Q: An arginine sits on one of the strands of this site, with more arginines and a run of prolines for company. The target is ferrous iron transport protein A from Curtobacterium, and the binder is an 81-residue minibinder.

Target sequence: MDDDPDGQADPADHAGSAARDDVRRADAHRRRALALLATAPIGTRLVVRAHHGDGARDALGTLVARTDTICTVRTRREDVDIALAAVVAARPVPPPPPPRERRHAS

Starting binder sequence: NDYYLEILEKEKDDGIIWEYFAYDGYEFVASFDLKTKEAFVTIQDSYSYSEGIDEIREVLDLPEEEKEELIEEIYERIKKQ

The two are predicted to dock like this:
Amino acid sequence: MDDDPDGQADPADHAGSAARDDVRRADAHRRRALALLATAPIGTRLVVRAHHGDGARDALGTLVARTDTICTVRTRREDVDIALAAVVAARPVPPPPPPRERRHAS
Amino acid sequence: NDYYLEILEKEKDDGIIWEYFAYDGYEFVASFDLKTKEAFVTIQDSYSYSEGIDEIREVLDLPEEEKEELIEEIYERIKKQ
């Protein structure tokens, strides 16, 4: 519910209610992410979304380290240190798919 | 070509759809917020921005037409919730 209704005395009481719901959802996602990052075994495959600039960045890979302030995700090309203060969301991911036979290579 | 998108897992969590995909040895995670209609896609090869489409295009070693079809299919699938 993110309509932009005409406000009367307070700018958009309905928009205010939707904004509070959005904040509650975002906070819930962040709390679950932090719980996952704090408790998942090292080696857990996961995706972590974190604030970066005026947007967000995702790291998909393996949890290889954590501290009180940082988690480290190993992607295929690099290890990414992500500040826990910046975390927006995180989820475990399924095991990689089995190798697929190719019938044509090009 | 004879590659196609393989959906490995799909889950709905508090109004957000999450899907895990594979294509031609690449692994992706995508999310779609059913309320805001915001979508994110990332690939294991790099640390992607929130507008991950451009980074995914740069990482994929595929013909440009194939990249566009793949990315569009991922977003269409996750938005069909």
């Amino acid at each position: 519910m993110d309509d932009d209704p005409d406000g009367q005395a307070d700018p958009a009481d309905h928009a205010g209610s939707a904004a509070r719901d959005d904040v509650r959802r975002a906070d819930a996602h962040r709390r679950r992410a932090l719980a996952l990052l704090a408790t998942a075994p090292i080696g857990t495959r996961l995706v972590v979304r974190a604030h970066h600039g005026d947007g967000a960045r995702d790291a998909l890979g393996t949890l290889v380290a954590r501290t009180d302030t940082i988690c480290t995700v190993r992607t295929r090309r690099e290890d990414v240190d992500i500040a826990l203060a910046a975390v927006v969301a995180a989820r475990p991911v399924p095991p990689p798919p089995p190798p697929r036979e190719r019938r044509h290579a090009s | 070509n004879d590659y196609y998108l393989e959906i490995l897992e799909k889950e709905k969590d508090d109004g957000i759809i999450w899907e895990y995909f594979a294509y031609d040895g690449y692994e992706f995670v995508a999310s779609f917020d059913l309320k805001t209609k915001e979508a994110f896609v990332t690939i294991q090869d790099s640390y992607s921005y929130s507008e991950g489409i451009d980074e995914i295009r740069e990482v994929l070693d595929l013909p440009e037409e194939e990249k566009e079809e793949l990315i569009e299919e991922i977003y269409e699938r996750i938005k069909k919730q």

How does the binder meet that arginine?

A: That is target R49, which packs against binder F40 and hydrogen-bonds to binder S31. Elsewhere on the binder's sheet, W18 and V29 cover target V47, while acidic side chains pair with other target arginines. All structures and outcomes here are computed rather than measured, so real binding may differ.

Q: What does F40E do, putting an acid in place of the ring that lies against target R49?

A: It is predicted to diminish binding, and the starting design remains the parent sequence. The binder cannot be placed reliably, so its new contacts are unknown. Glutamate could in principle pair with arginine, but it probably cannot replace the broad packing surface of the ring.

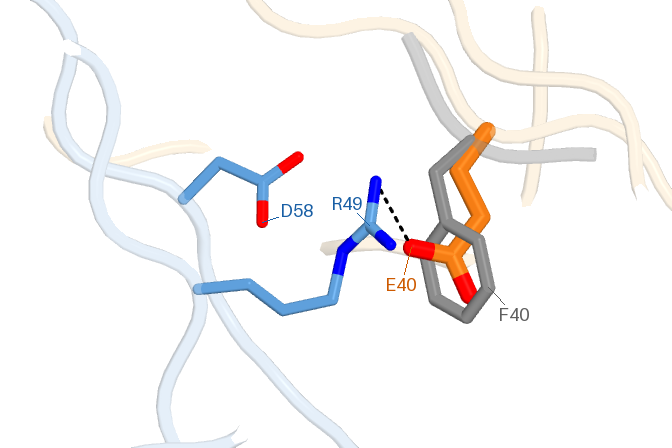
Binder F40E beside target R49 and D58, with the old side chain in gray, the new one in orange and target residues in blue. Here and below, any dashes link polar atoms that lie close in one sampled model; the text counts only contacts that most of the models share.

Q: Binder T36 is in a loop and only grazes target R25. What about T36V?

A: This design is expected to reduce affinity and is set aside. Its position on the target is uncertain, and so faint a contact does not explain the loss. Valine swaps a hydroxyl for a methyl, which might suit the loop less well.

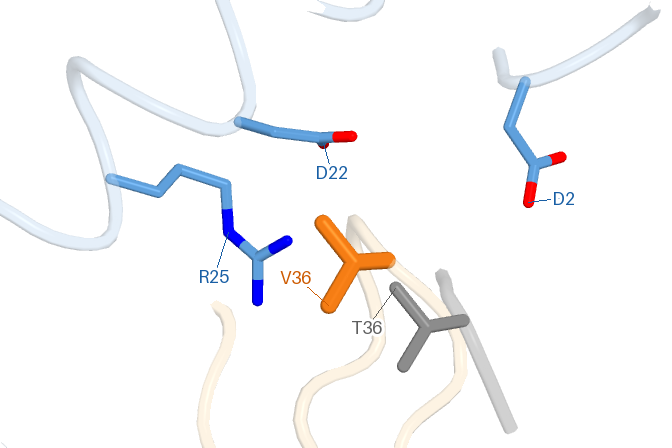
Binder T36V, laid onto the earlier design's pose, with target D2, D22 and R25.

Q: And A22S, where an alanine on the binder's second strand rests against target P97?

A: The serine version is predicted to bind more weakly, so alanine stays. No dependable arrangement emerges. A plausible reason is that a proline ring favors a nonpolar neighbor over a hydroxyl that needs a hydrogen-bond partner.

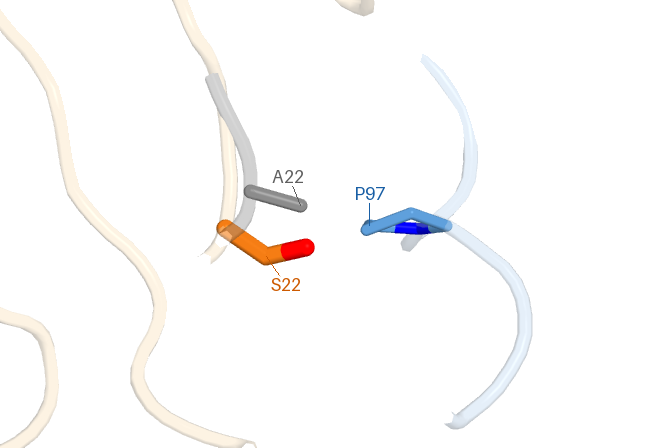
Binder A22S with target P97.

Q: The next design combines T42Y and S48R. Binder T42, on the fourth strand, packs against target D58, and S48, in the following loop, makes a backbone hydrogen bond with that same residue. What happens?

A: The pair is predicted to destabilize the complex severely, and neither is kept. The new contacts cannot be trusted. Tyrosine may crowd the interface, or arginine may be repelled by this positive surface, but the two effects cannot be separated.

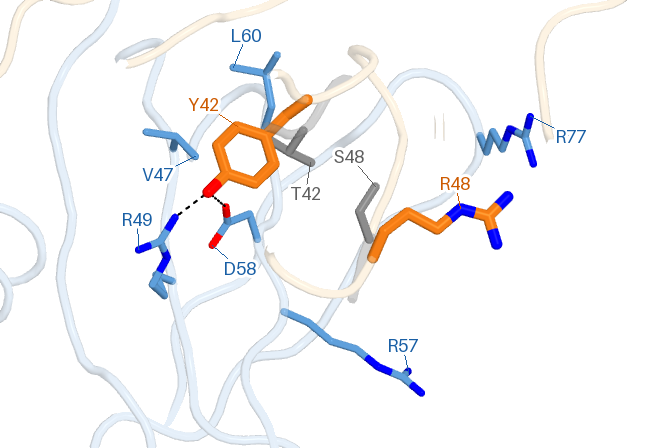
Binder T42Y and S48R with target V47, R49, R57, D58, L60 and R77.

Q: What about S31R, at the third-strand serine that hydrogen-bonds to target R49?

A: Binding is predicted to diminish, leaving the parent sequence unchanged. The binder finds no clear placement. Most likely a long, positive side chain fits poorly where a small hydroxyl meets a target arginine.

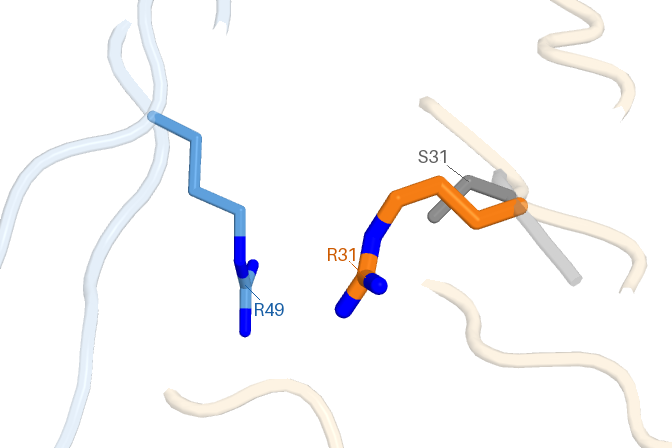
Binder S31R with target R49.

Q: Back at the loop serine whose backbone bonds to target D58, how does S48N fare alone?

A: It is predicted to boost binding, and this design becomes the parent sequence. Binder N48 keeps the backbone bond. Farther off, binder D14 gains packing and a backbone hydrogen bond with target R25, and binder W18 reaches target R49. The local contact does not explain the gain, though asparagine may favor a loop shape that seats the binder better.

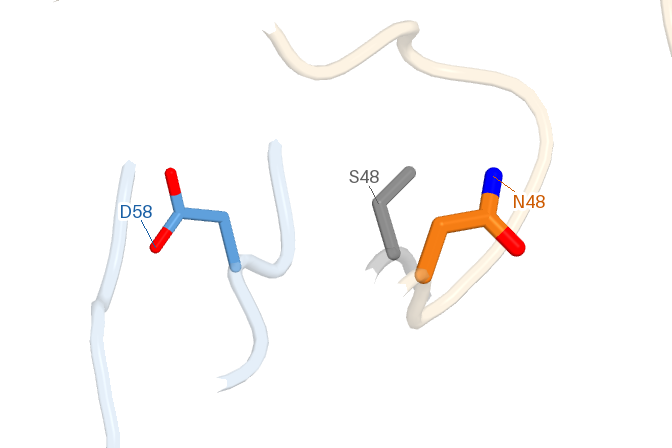
Binder S48N with target D58.

Q: Now F21L, Q44G and V59D come together. Binder F21, on the second strand, has no lasting target contact. Loop residue Q44 lies against target L60 and shares a backbone hydrogen bond with target R76, while V59, in the binder's first helix, brushes target R77. What is the result?

A: The design is predicted to bind more tightly, and all three mutations carry forward. The binder shifts, its G44 bonding backbone to backbone with target L60 and its D59 forming a salt bridge with target R77. Binder L21 stays out of the interface. Binder D45 trades its salt bridge with target R77 for one with R57, and binder F40 gains packing on target D58. Glycine's flexibility and the new charge pair may both help, but no mutation can be credited alone.

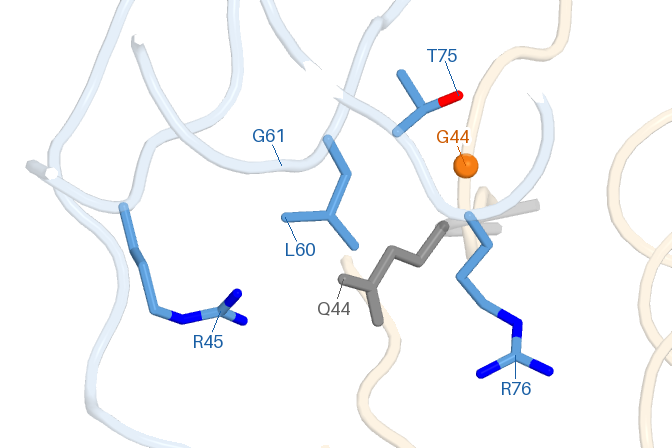
Binder Q44G with target R45, L60, G61, T75 and R76.

Q: Binder F40 now covers target R49, A56 and D58. What does a neutral replacement, F40Q, do?

A: It is expected to reduce affinity sharply, so phenylalanine stays. Glutamine only skims those residues, and the backbone bond between binder G44 and target L60 disappears. With both glutamate and glutamine falling short, this position seems to need the ring's bulk and flat nonpolar face.

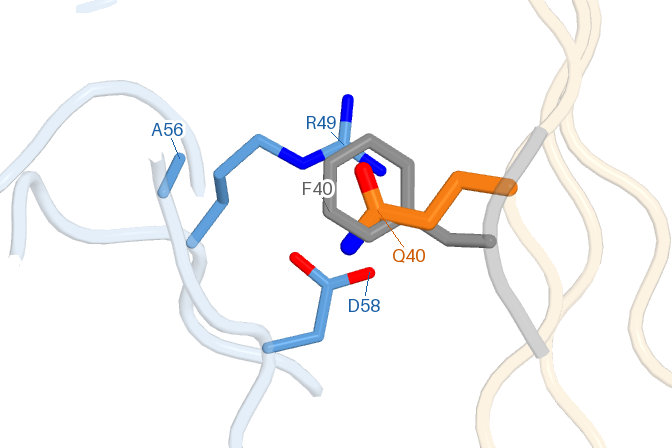
Binder F40Q with target R49, A56 and D58.

Q: What about L8F, D59F and R77E? Binder L8, on the first strand, rests on target P94 and P97, and binder D59 pairs with target R77. The binder's own R77, in its second helix, makes no consistent target contact.

A: Together they are predicted to diminish binding greatly and are dropped. There is no reliable structure of the complex to inspect. Phenylalanine at binder position 59 cannot make the salt bridge, and a ring at position 8 may be too large, but the blame cannot be divided.

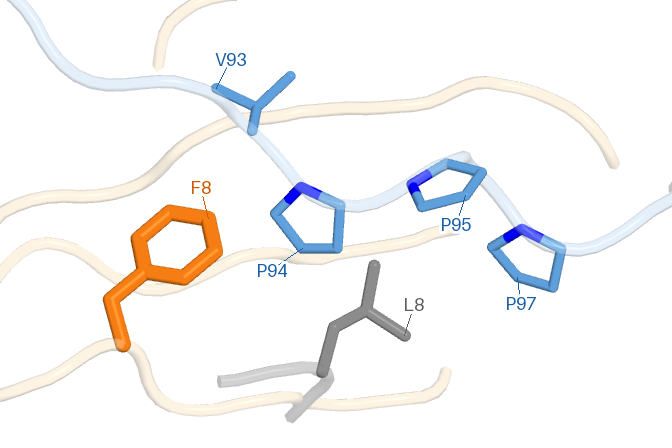
Binder L8F, laid onto the earlier design's pose, with target V93, P94, P95 and P97.

Q: Consider Y20F, G25R and V29W. On the binder's sheet, Y20 hydrogen-bonds to target R91 and contacts V93 and P94, while V29 covers target V47 and L60. Binder G25, in a loop, lightly touches the target prolines from P96 to P99. How does this design do?

A: It is predicted to bind far more weakly, and the parent sequence stands. The binder moves. Its F20 keeps target P94 but has no hydroxyl to bond with, its R25 sits near the like charge of target R102, and its W29 leaves target V47 to lie across L60, R91, V93 and P94. The lost bond, repulsion and extra bulk could each contribute.

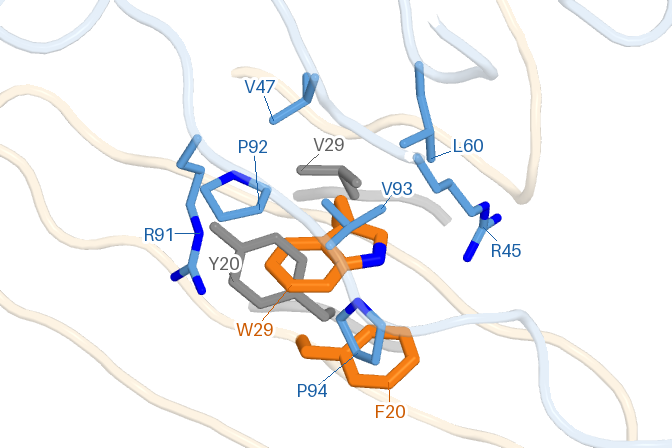
Binder V29W and Y20F with target R45, V47, L60, R91, P92, V93 and P94.

Q: Binder Y26, on the third strand, leans against target R76. What follows from Y26R?

A: The mutation is predicted to destabilize the complex and is not retained. The new arginine holds no steady contact with the target. It presumably gives up the ring's packing while offering only a like charge to target R76.

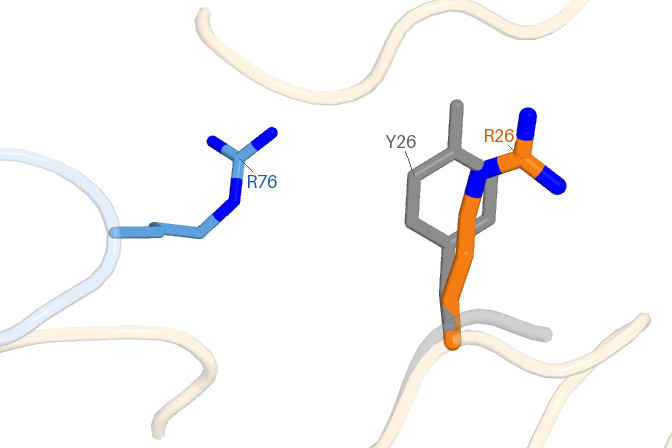
Binder Y26R with target R76.

Q: E9K reverses a charge on the binder's first strand, where the glutamate now just brushes target P94. What is expected?

A: It is expected to enhance affinity, and K9 joins the parent sequence. Lysine touches target P94 just as lightly, while binder D24 regains the salt bridge with target R102 seen in the starting design. The effect may be indirect, since the contacts at the mutated position do not account for it.

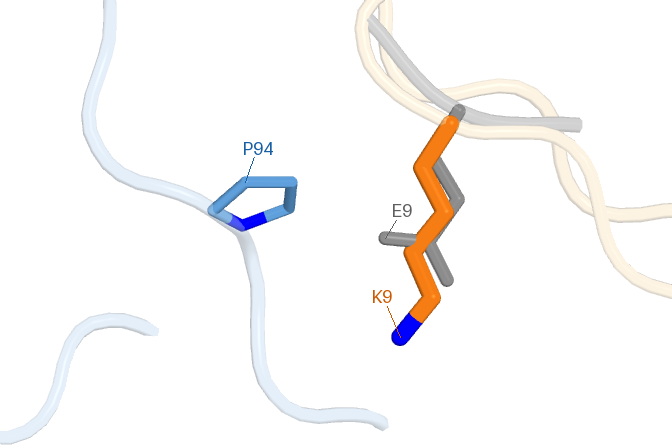
Binder E9K with target P94.

Q: How about E11Y, I43T and G44D? Binder E11, on the first strand, forms a salt bridge with target R91. In the binder's loop, I43 contacts target R76 and G44 bonds to the backbone of target L60.

A: This combination is predicted to bind more weakly and is left behind. Binder Y11 packs against target R91, and binder T43 hydrogen-bonds to target R76. Binder D44 keeps the backbone bond and adds salt bridges with target R76 and R77. However, binder E11's salt bridge is gone, as are those from binder D13 to target R32 and binder E58 to target R77. The new pairings apparently fail to make up for the losses.

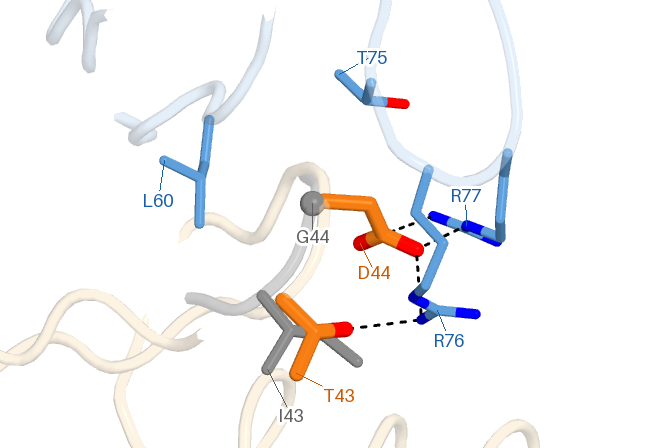
Binder G44D and I43T with target L60, T75, R76 and R77.

Q: Binder F32 is on the third strand, without a persistent target contact. What does F32L do?

A: Predicted binding is about the same, and the parent sequence keeps F32. Leucine also stays clear of the target, which probably explains the tolerance, although a few contacts change elsewhere.

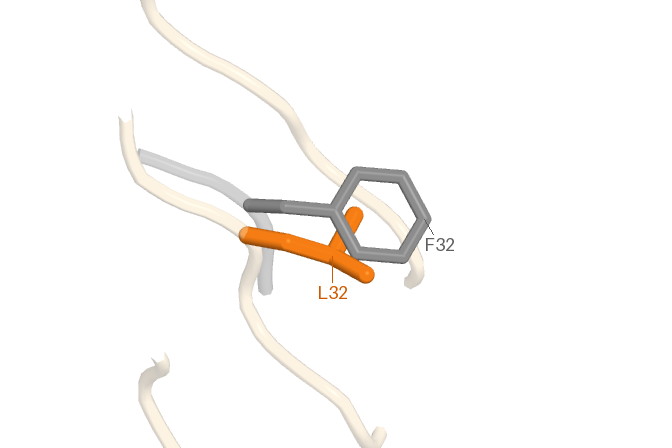
Binder F32L, with no target residue close enough to be drawn.

Q: And E58F, at a glutamate in the binder's first helix that pairs with target R77?

A: It is predicted to destabilize the complex greatly, so glutamate stays. Phenylalanine finds no lasting partner, the binder shifts, and its D13 and D14 lose contacts with target H29. The salt bridge may help hold this parent sequence in its orientation.

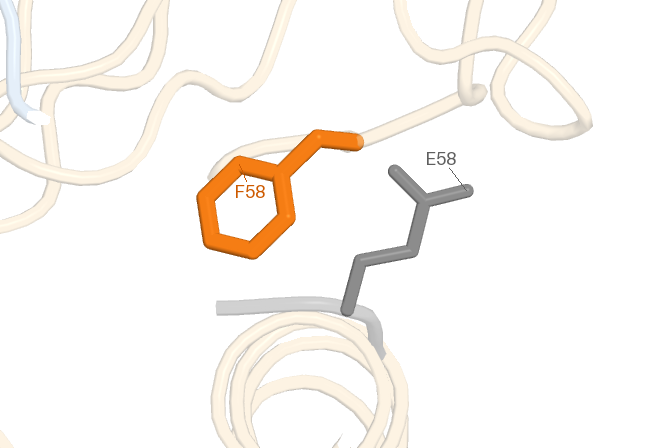
Binder E58F, with the old binder laid onto the new pose and no target residue close enough to be drawn.

Q: What about D45L with D59E? Binder loop residue D45 pairs with target R57 but lies near the like charge of target E78. Binder D59 has a salt bridge with target R77 and a backbone hydrogen bond with target R76.

A: These mutations are predicted to boost binding, and both are kept. Binder L45 nestles against target R57, A59 and V80, while binder E59 forms salt bridges with both target R76 and R77. Leucine probably suits this partly nonpolar patch and removes a repulsion, and glutamate reaches farther than aspartate, though neither effect is isolated.

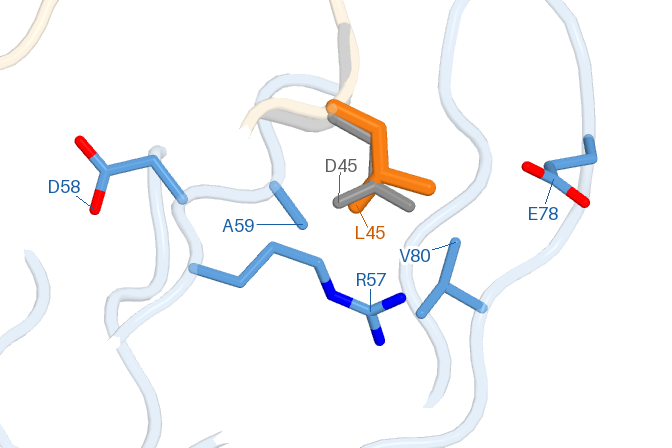
Binder D45L with target R57, D58, A59, E78 and V80.

Q: Which design comes out best overall?

A: That last one, carrying E9K, F21L, Q44G, D45L, S48N and V59E relative to the start. It is predicted to bind far more tightly than the starting design, with a confidently modelled interface.

Final sequence: NDYYLEILKKEKDDGIIWEYLAYDGYEFVASFDLKTKEAFVTIGLSYNYSEGIDEIREELDLPEEEKEELIEEIYERIKKQ

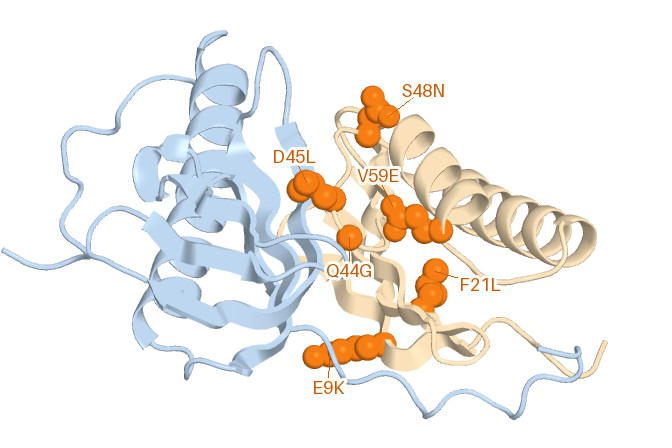
The whole final complex, with the target in pale blue, the binder in pale orange and side chains that differ from the start as orange spheres.

Q: What does this target want from a binder?

A: The predictions favor a nonpolar sheet face bordered by acids. Single mutations give the clearest support for an aromatic ring at binder position 40 and a small hydrogen-bonding residue at 31, both against target R49, and for alanine at 22 against target P97. They also favor keeping binder Y26 and T36. Binder W18 and V29 cover target V47, and binder L8 and Y20 meet the proline stretch, though their individual worth is untested.

Around that center, binder E11, D13, D14, D24, E27, D33 and E59 pair with target arginines, and E58 appears worth preserving. Combined mutations point to glycine at binder position 44, leucine at 45 and an acid at 59, while asparagine at 48 helps on its own.

The predictions disfavor polar replacements at binder positions 22 and 40, new arginines facing the target's own, and combinations that put larger rings on the sheet's contact face. Charge is best judged locally, since the favored design also gains a lysine at position 9 and gives up an acid at 45.